A single tyrosine of the target sits where all three binding loops of the starting nanobody meet. It belongs to the antirestriction protein KlcA from Xenorhabdus, and lies on a largely helical surface that mixes aromatic, aliphatic and charged side chains.

The target sequence is: MLSGIEPITKKEIRYDRMLAFLPRHFGHYFMNAETYLYNWMDRYAEDYNGDSYSYYELSNQSILICPDSGYSLWSENGSSFKDLSPEQVGITATLFLLNHFIFKTYEQEPKMSEQFSQKYEGLMDYGAGLGQEIWTPIRALID

The starting nanobody is: QVQLQESGGGLVQPGGSLRLSCAASGTTYGPIVMGWYRQAPGKERELVASIFRLGQTKYAESVEGRFTISRDNVKNTLYLQMNSLKPEDTAMYYCRDGIRGSWGQGTQVTVSS

In silico complex, binder last:
Amino acid sequence: MLSGIEPITKKEIRYDRMLAFLPRHFGHYFMNAETYLYNWMDRYAEDYNGDSYSYYELSNQSILICPDSGYSLWSENGSSFKDLSPEQVGITATLFLLNHFIFKTYEQEPKMSEQFSQKYEGLMDYGAGLGQEIWTPIRALID
Amino acid sequence: QVQLQESGGGLVQPGGSLRLSCAASGTTYGPIVMGWYRQAPGKERELVASIFRLGQTKYAESVEGRFTISRDNVKNTLYLQMNSLKPEDTAMYYCRDGIRGSWGQGTQVTVSS
Repeated sequence: MLSGIEPITKKEIRYDRMLAFLPRHFGHYFMNAETYLYNWMDRYAEDYNGDSYSYYELSNQSILICPDSGYSLWSENGSSFKDLSPEQVGITATLFLLNHFIFKTYEQEPKMSEQFSQKYEGLMDYGAGLGQEIWTPIRALID
Repeated sequence: QVQLQESGGGLVQPGGSLRLSCAASGTTYGPIVMGWYRQAPGKERELVASIFRLGQTKYAESVEGRFTISRDNVKNTLYLQMNSLKPEDTAMYYCRDGIRGSWGQGTQVTVSS
């Protein structure tokens, strides 16, 4: 952390408030968001067979959804990485989730699309701040 | 503030090809969605094609099959490959950041015998 630059922090959503997380951040798309996340993990996370998830709100108004376990990931751009941490998997999956809803809402719900875009860039800022060893695989998977 | 600079326009005969470029600067990760728009004399500006950072694209019906949008996320550069050009493609072509709404200054494409 550089002097004079505030780090982006994450706050885990308490167990008793977890049901409100997706509706708060995805509005009427909250079930689609849940379905997309599970389908994404099923397709791109090796040996995924369900998991528990932790939910975070970031100090820059973005979000992060992490599985409890780490996984090896691949993406359609041809990148793959073994044994990524739960946070690395979570950042990657959440970026793909947000991108999907930016695209889905772009033409008919531009205010929502802008809100998802702000979250997308905020999560990019968070991930980039974790250092190159952590960030480089994530960056490659989303290129 | 995102700055966008188009290049690659020019005069070309019908049936010819051109490739437009748009360099984006002033952003850490590049625009999430970028698009090409065009404005012919006496007409309103219209969408030609758009592309999202993770590869989703859309095209106007009038250019589908002839134009290809692409982007290089490392260089933060947007491209439009225009093939089988027709006189009705004559227009000023603009690059746009689709979320922030920034526009480039445009590059002229003229398709004429």

Every structure and effect on binding described here comes from a prediction model, not from laboratory measurement. Residues are numbered sequentially along each chain, without an antibody numbering scheme. The tyrosine is the target's Tyr106, and all mutations are in the nanobody, whose starting sequence is the first running best.

What happens with L54F and Q56N in CDR2? Leu54 rests against the target's Phe96, Asn99 and Ile142, while Gln56 hydrogen-bonds to target Asn99 and touches Phe103. The pair is expected to reduce affinity, and no reliable binding arrangement emerges. A ring may crowd position 54, or the shorter amide may fall short of its partner.

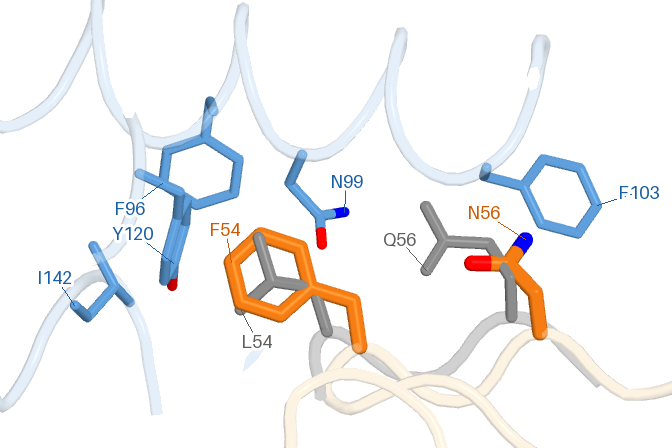
L54F and Q56N near target Phe96, Asn99 and Phe103, with old side chains gray, new ones orange and target residues blue. These views use one predicted model apiece and draw its polar contacts as dashes; the text follows the consensus of the predictions, so the two can differ.

How do I32T and V33S fare in CDR1? Ile32 lies among the target's Ile102, Ser117, Tyr120 and Glu121, and Val33 leans on target Tyr106. This candidate is expected to reduce affinity sharply. Its placement is uncertain, plausibly because small polar side chains replace the nonpolar surface that covers these residues.

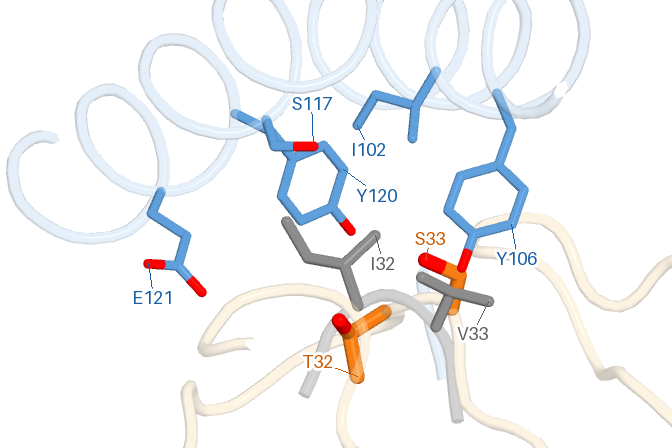
I32T and V33S, overlaid on the earlier pose, near target Ile102, Tyr106 and Tyr120.

What about Q56Y, which replaces the glutamine touching target Asn99 and Phe103? The mutation is expected to enhance affinity and joins the running best. Tyr56 contacts the target's His100 and Phe103 and hydrogen-bonds to His100. The nanobody's Leu54 also gains contact with target Leu95 and Tyr120, plus a backbone hydrogen bond to Asn99. Tyrosine probably suits this spot by offering both a broad ring and a polar tip.

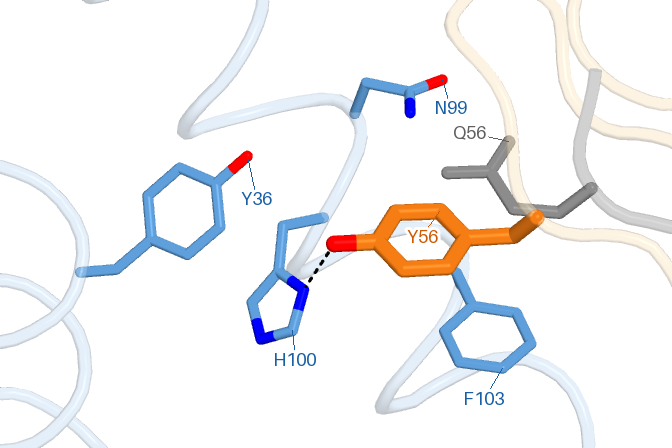
Q56Y beside target Asn99, His100 and Phe103.

What follows from I32L and V33L? Ile32 again starts against target Ile102, Ser117, Tyr120 and Glu121, and Val33 against Tyr106. The leucines are expected to reduce affinity greatly. Leu32 loses target Ile102, and although Leu33 still touches Tyr106, the nanobody's Gly98 and Ile99 both lose their hold on that tyrosine. Shape seems to matter as well as hydrophobicity.

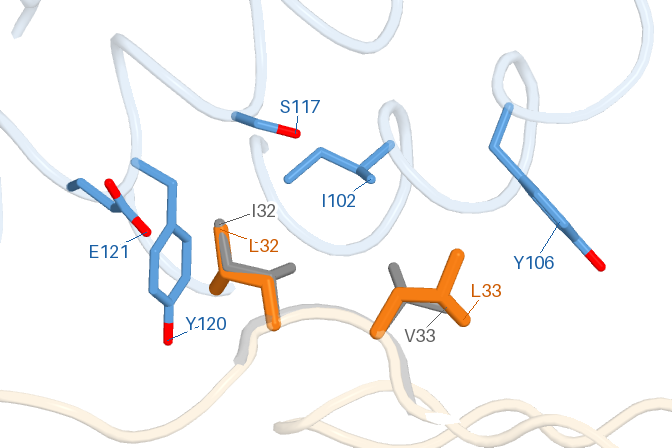
I32L and V33L near target Ile102, Tyr106 and Tyr120.

What does R53Y do? Arg53, in CDR2, lies against the target's Tyr120 and hydrogen-bonds to it. Here the mutation is expected to reduce affinity by a wide margin. With no dependable model of the complex, the contacts cannot explain why.

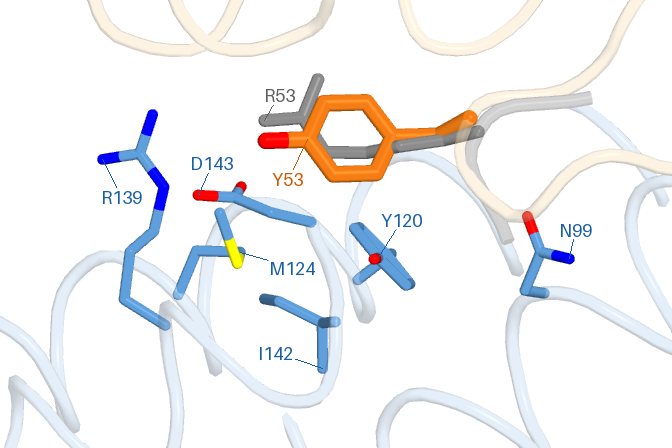
R53Y near target Tyr120, Met124 and Arg139.

How does the site respond to F52L? Phe52, also in CDR2, meets the target's Ile102, Phe103 and Tyr106. Leucine is expected to reduce affinity severely, and the nanobody finds no convincing position. A smaller, nonaromatic side chain probably cannot span these three residues as the flat ring does.

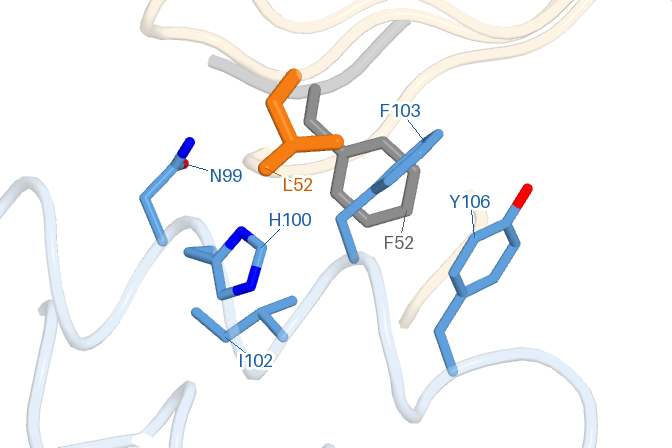
F52L among target Ile102, Phe103 and Tyr106.

And Y29T with F52W? Tyr29, in CDR1, touches and hydrogen-bonds to target Met124 and Asp125, while Phe52 spans Ile102, Phe103 and Tyr106. Together they are expected to reduce affinity. Thr29 keeps only its contact with target Met124, without either hydrogen bond, and Trp52 loses Ile102. Either loss could be responsible.

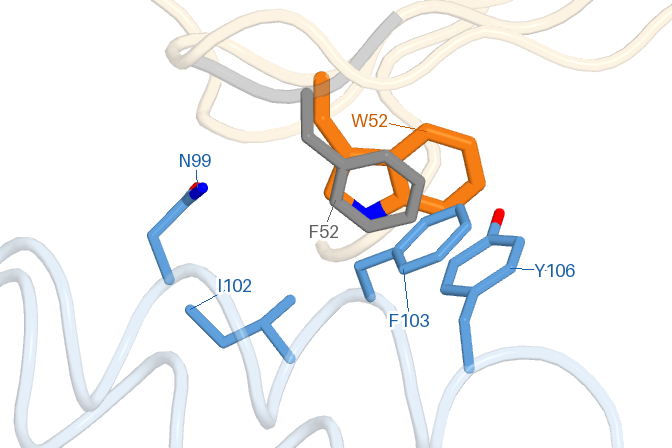
F52W beside target Ile102, Phe103 and Tyr106.

What if R53Y comes with L54I? Arg53 binds target Tyr120, and Leu54 sits among the target's Leu95, Phe96, Asn99, Tyr120 and Ile142. This combination is expected to enhance affinity, so both mutations carry forward. Tyr53 lies against target Tyr120 and Met124 and hydrogen-bonds to Arg139, while Ile54 keeps all of leucine's partners except Leu95. Since R53Y alone fares badly, the tyrosine appears to depend on its neighbor, whose branching may help it settle into place.

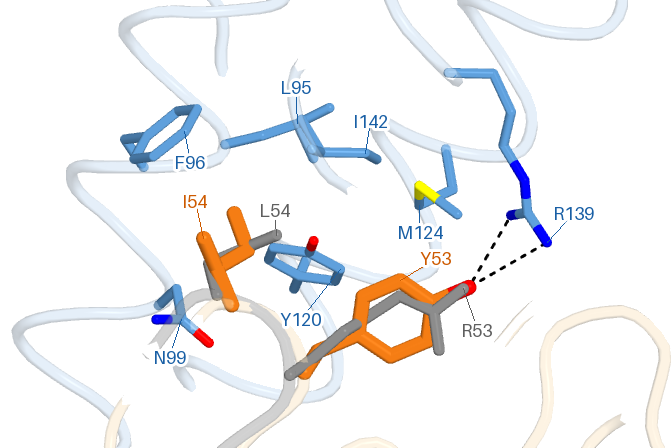
R53Y and L54I near target Phe96, Tyr120, Met124 and Arg139.

What comes of I32V and S50R? Ile32 now touches target Ile102, Tyr120 and Glu121, while Ser50, in CDR2, has no lasting contact with the target. The candidate is expected to reduce affinity steeply and yields no trustworthy complex. Trimming position 32 may leave a gap, though this pairing cannot separate the two mutations.

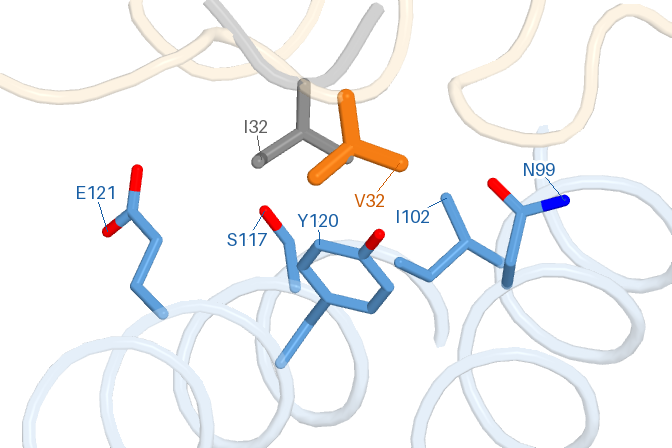
I32V, overlaid on the earlier pose, near target Ile102, Tyr120 and Glu121.

How about F52W with K58I? Phe52 covers target Ile102, Phe103 and Tyr106, and Lys58, in CDR2, touches target Phe103 and forms a salt bridge with Glu107. These mutations are expected to reduce affinity substantially. Ile58 keeps the Phe103 contact but cannot form the bridge, and Trp52 keeps all three partners. The contacts do not clearly explain so large a drop, but both candidates containing Trp52 lose ground, hinting at a poor fit.

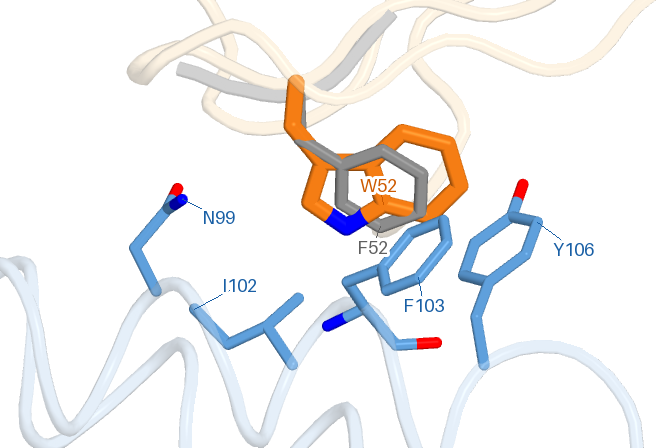
F52W among target Ile102, Phe103 and Tyr106.

What is the effect of I54F and Y56N? Ile54 nestles among target Phe96, Asn99, Tyr120 and Ile142, and Tyr56 engages target His100 and Phe103. The exchange is expected to reduce affinity heavily, leaving the binding arrangement unresolved. It gives up the helpful ring at 56 and may overfill the space at 54.

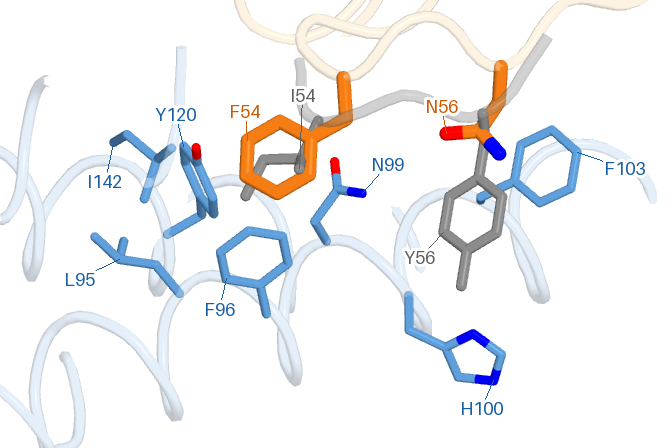
I54F and Y56N near target Phe96, His100, Phe103 and Ile142.

Where do Y53W and I54S lead? Tyr53 contacts target Tyr120, Met124 and Arg139, and Ile54 fills the space by target Phe96 and Ile142. They are expected to reduce affinity drastically, with no credible placement. Tryptophan lacks the hydroxyl that could bond to Arg139, and serine is probably too small and polar for its surroundings.

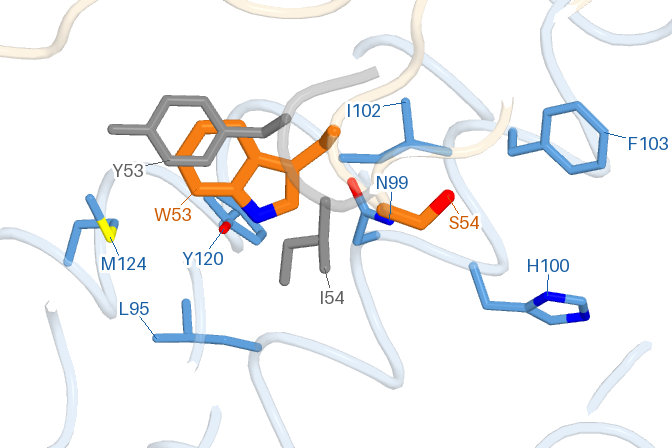
Y53W and I54S, overlaid on the earlier pose, near target Asn99, Tyr120 and Met124.

What do Y29W and K58S bring? Tyr29 touches target Met124 and hydrogen-bonds to Asp125, while Lys58 reaches target Phe103 and Glu107. The pair is expected to enhance affinity and becomes part of the running best. Trp29 keeps the Asp125 bond and spreads over the target's Met124, Ala128, Trp135 and Arg139, whereas Ser58 makes no persistent contact. The wider ring may contribute, though neither mutation is tested alone, and the lysine's salt bridge appears dispensable here.

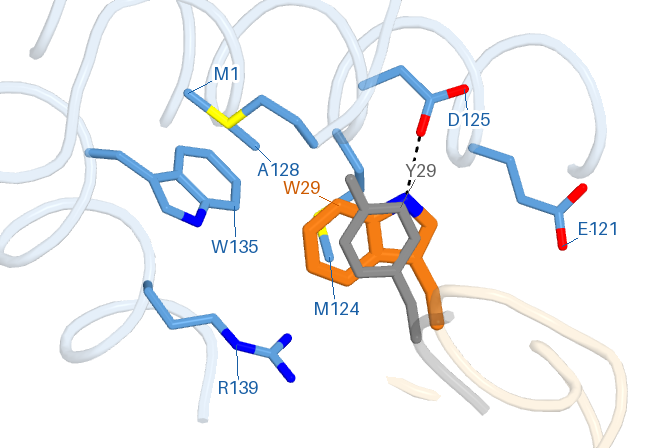
Y29W beside target Met124, Asp125, Ala128, Trp135 and Arg139.

What about V33T with F52L? Val33 and Phe52 both lean on target Tyr106, and Phe52 also meets Ile102 and Phe103. This candidate is expected to reduce affinity greatly and has no well-defined pose. F52L is already damaging alone, so the result says little about threonine at 33.

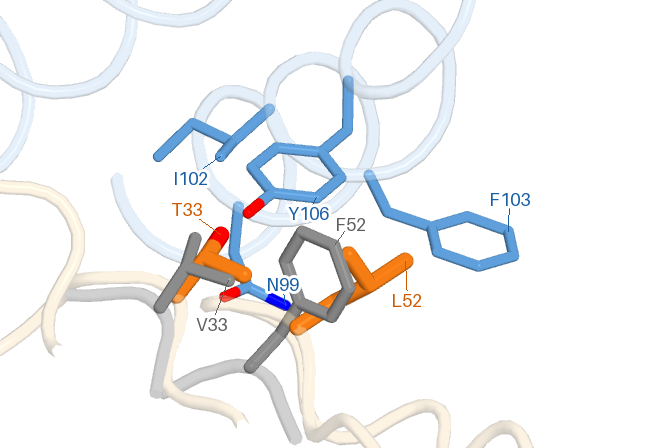
V33T and F52L, overlaid on the earlier pose, near target Ile102, Phe103 and Tyr106.

How do W29H and S50R work out? Trp29 covers target Met124, Ala128, Trp135 and Arg139 and bonds to Asp125, while Ser50 has no regular partner. The two are expected to enhance affinity, and both are kept. His29 retains just the Met124 contact and the Asp125 bond. Arg50 lies along target Tyr106 and forms a salt bridge with Glu107, the former partner of Lys58. This may outweigh the smaller ring, and it suggests that arginine alone does not explain the result with I32V and S50R.

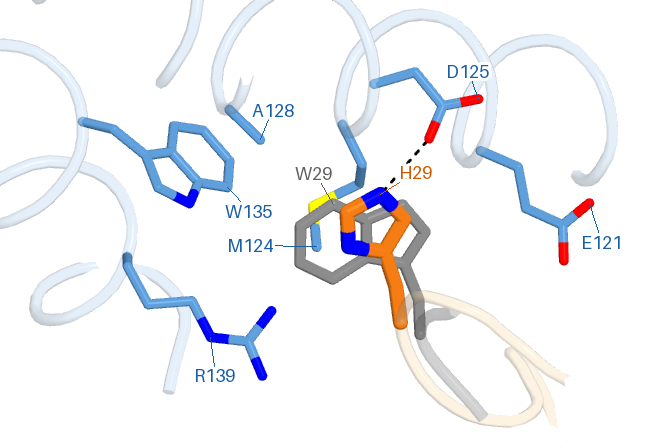
W29H near target Met124, Asp125 and Trp135.

What happens with H29W and G98T? His29 touches target Met124 and bonds to Asp125, and Gly98, in CDR3, hydrogen-bonds through its backbone to target Tyr106. The mutations are expected to reduce affinity sharply, and the complex becomes uncertain. Because Trp29 is tolerated in an earlier design, threonine is the likelier cause, perhaps by crowding the loop or restricting a bend that glycine allows.

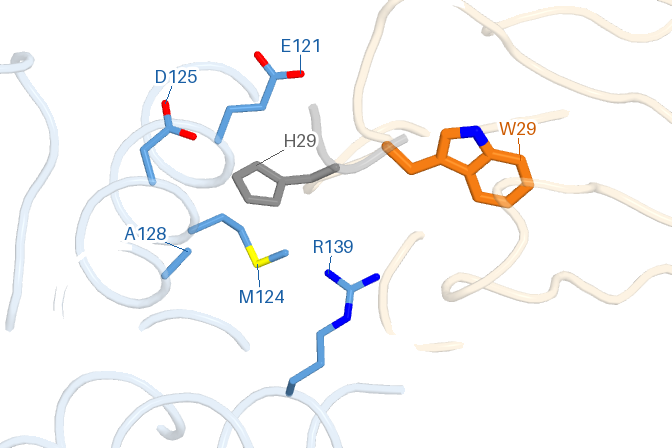
H29W, overlaid on the earlier pose, near target Met124, Asp125 and Arg139.

The best design overall carries Y29H, S50R, R53Y, L54I, Q56Y and K58S. It has a confidently modelled interface and is expected to enhance affinity greatly over the starting nanobody.

Its sequence is: QVQLQESGGGLVQPGGSLRLSCAASGTTHGPIVMGWYRQAPGKERELVARIFYIGYTSYAESVEGRFTISRDNVKNTLYLQMNSLKPEDTAMYYCRDGIRGSWGQGTQVTVSS

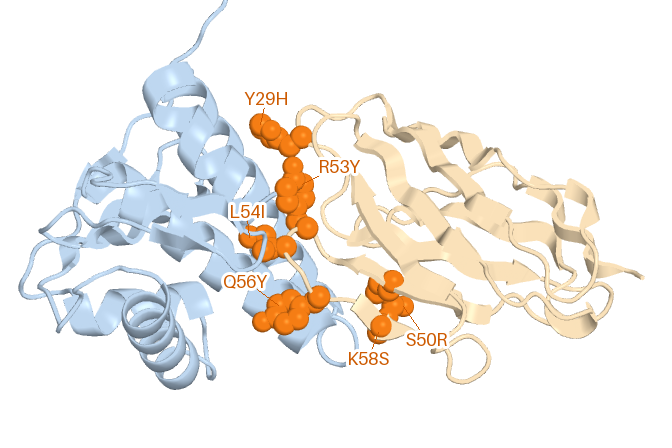
The final complex, with the target pale blue, the nanobody pale orange and side chains that differ from the start as orange spheres.

The predictions favor a close fit around the target's Ile102, Phe103 and Tyr106, supplied by the nanobody's Ile32, Val33 and Phe52, with Gly98 and Ile99 closing in from CDR3. Beside this core, they favor tyrosine at 56 for target His100 and Phe103, and tyrosine at 53 together with isoleucine at 54 for the surface formed by target Phe96, Tyr120, Met124, Arg139 and Ile142.

The target's acidic residues call for complementary partners in these models: a hydrogen-bonding ring at nanobody position 29 for Asp125, Arg50 for Glu107, and Arg100, present throughout, for Glu121. The predictions disfavor shrinking or enlarging Phe52, introducing Tyr53 without Ile54, and combinations that alter positions 32 or 33, put phenylalanine or serine at 54, or replace Gly98. Most of this evidence comes from paired mutations, so each preference is safest in the company of the neighbors it is modelled with.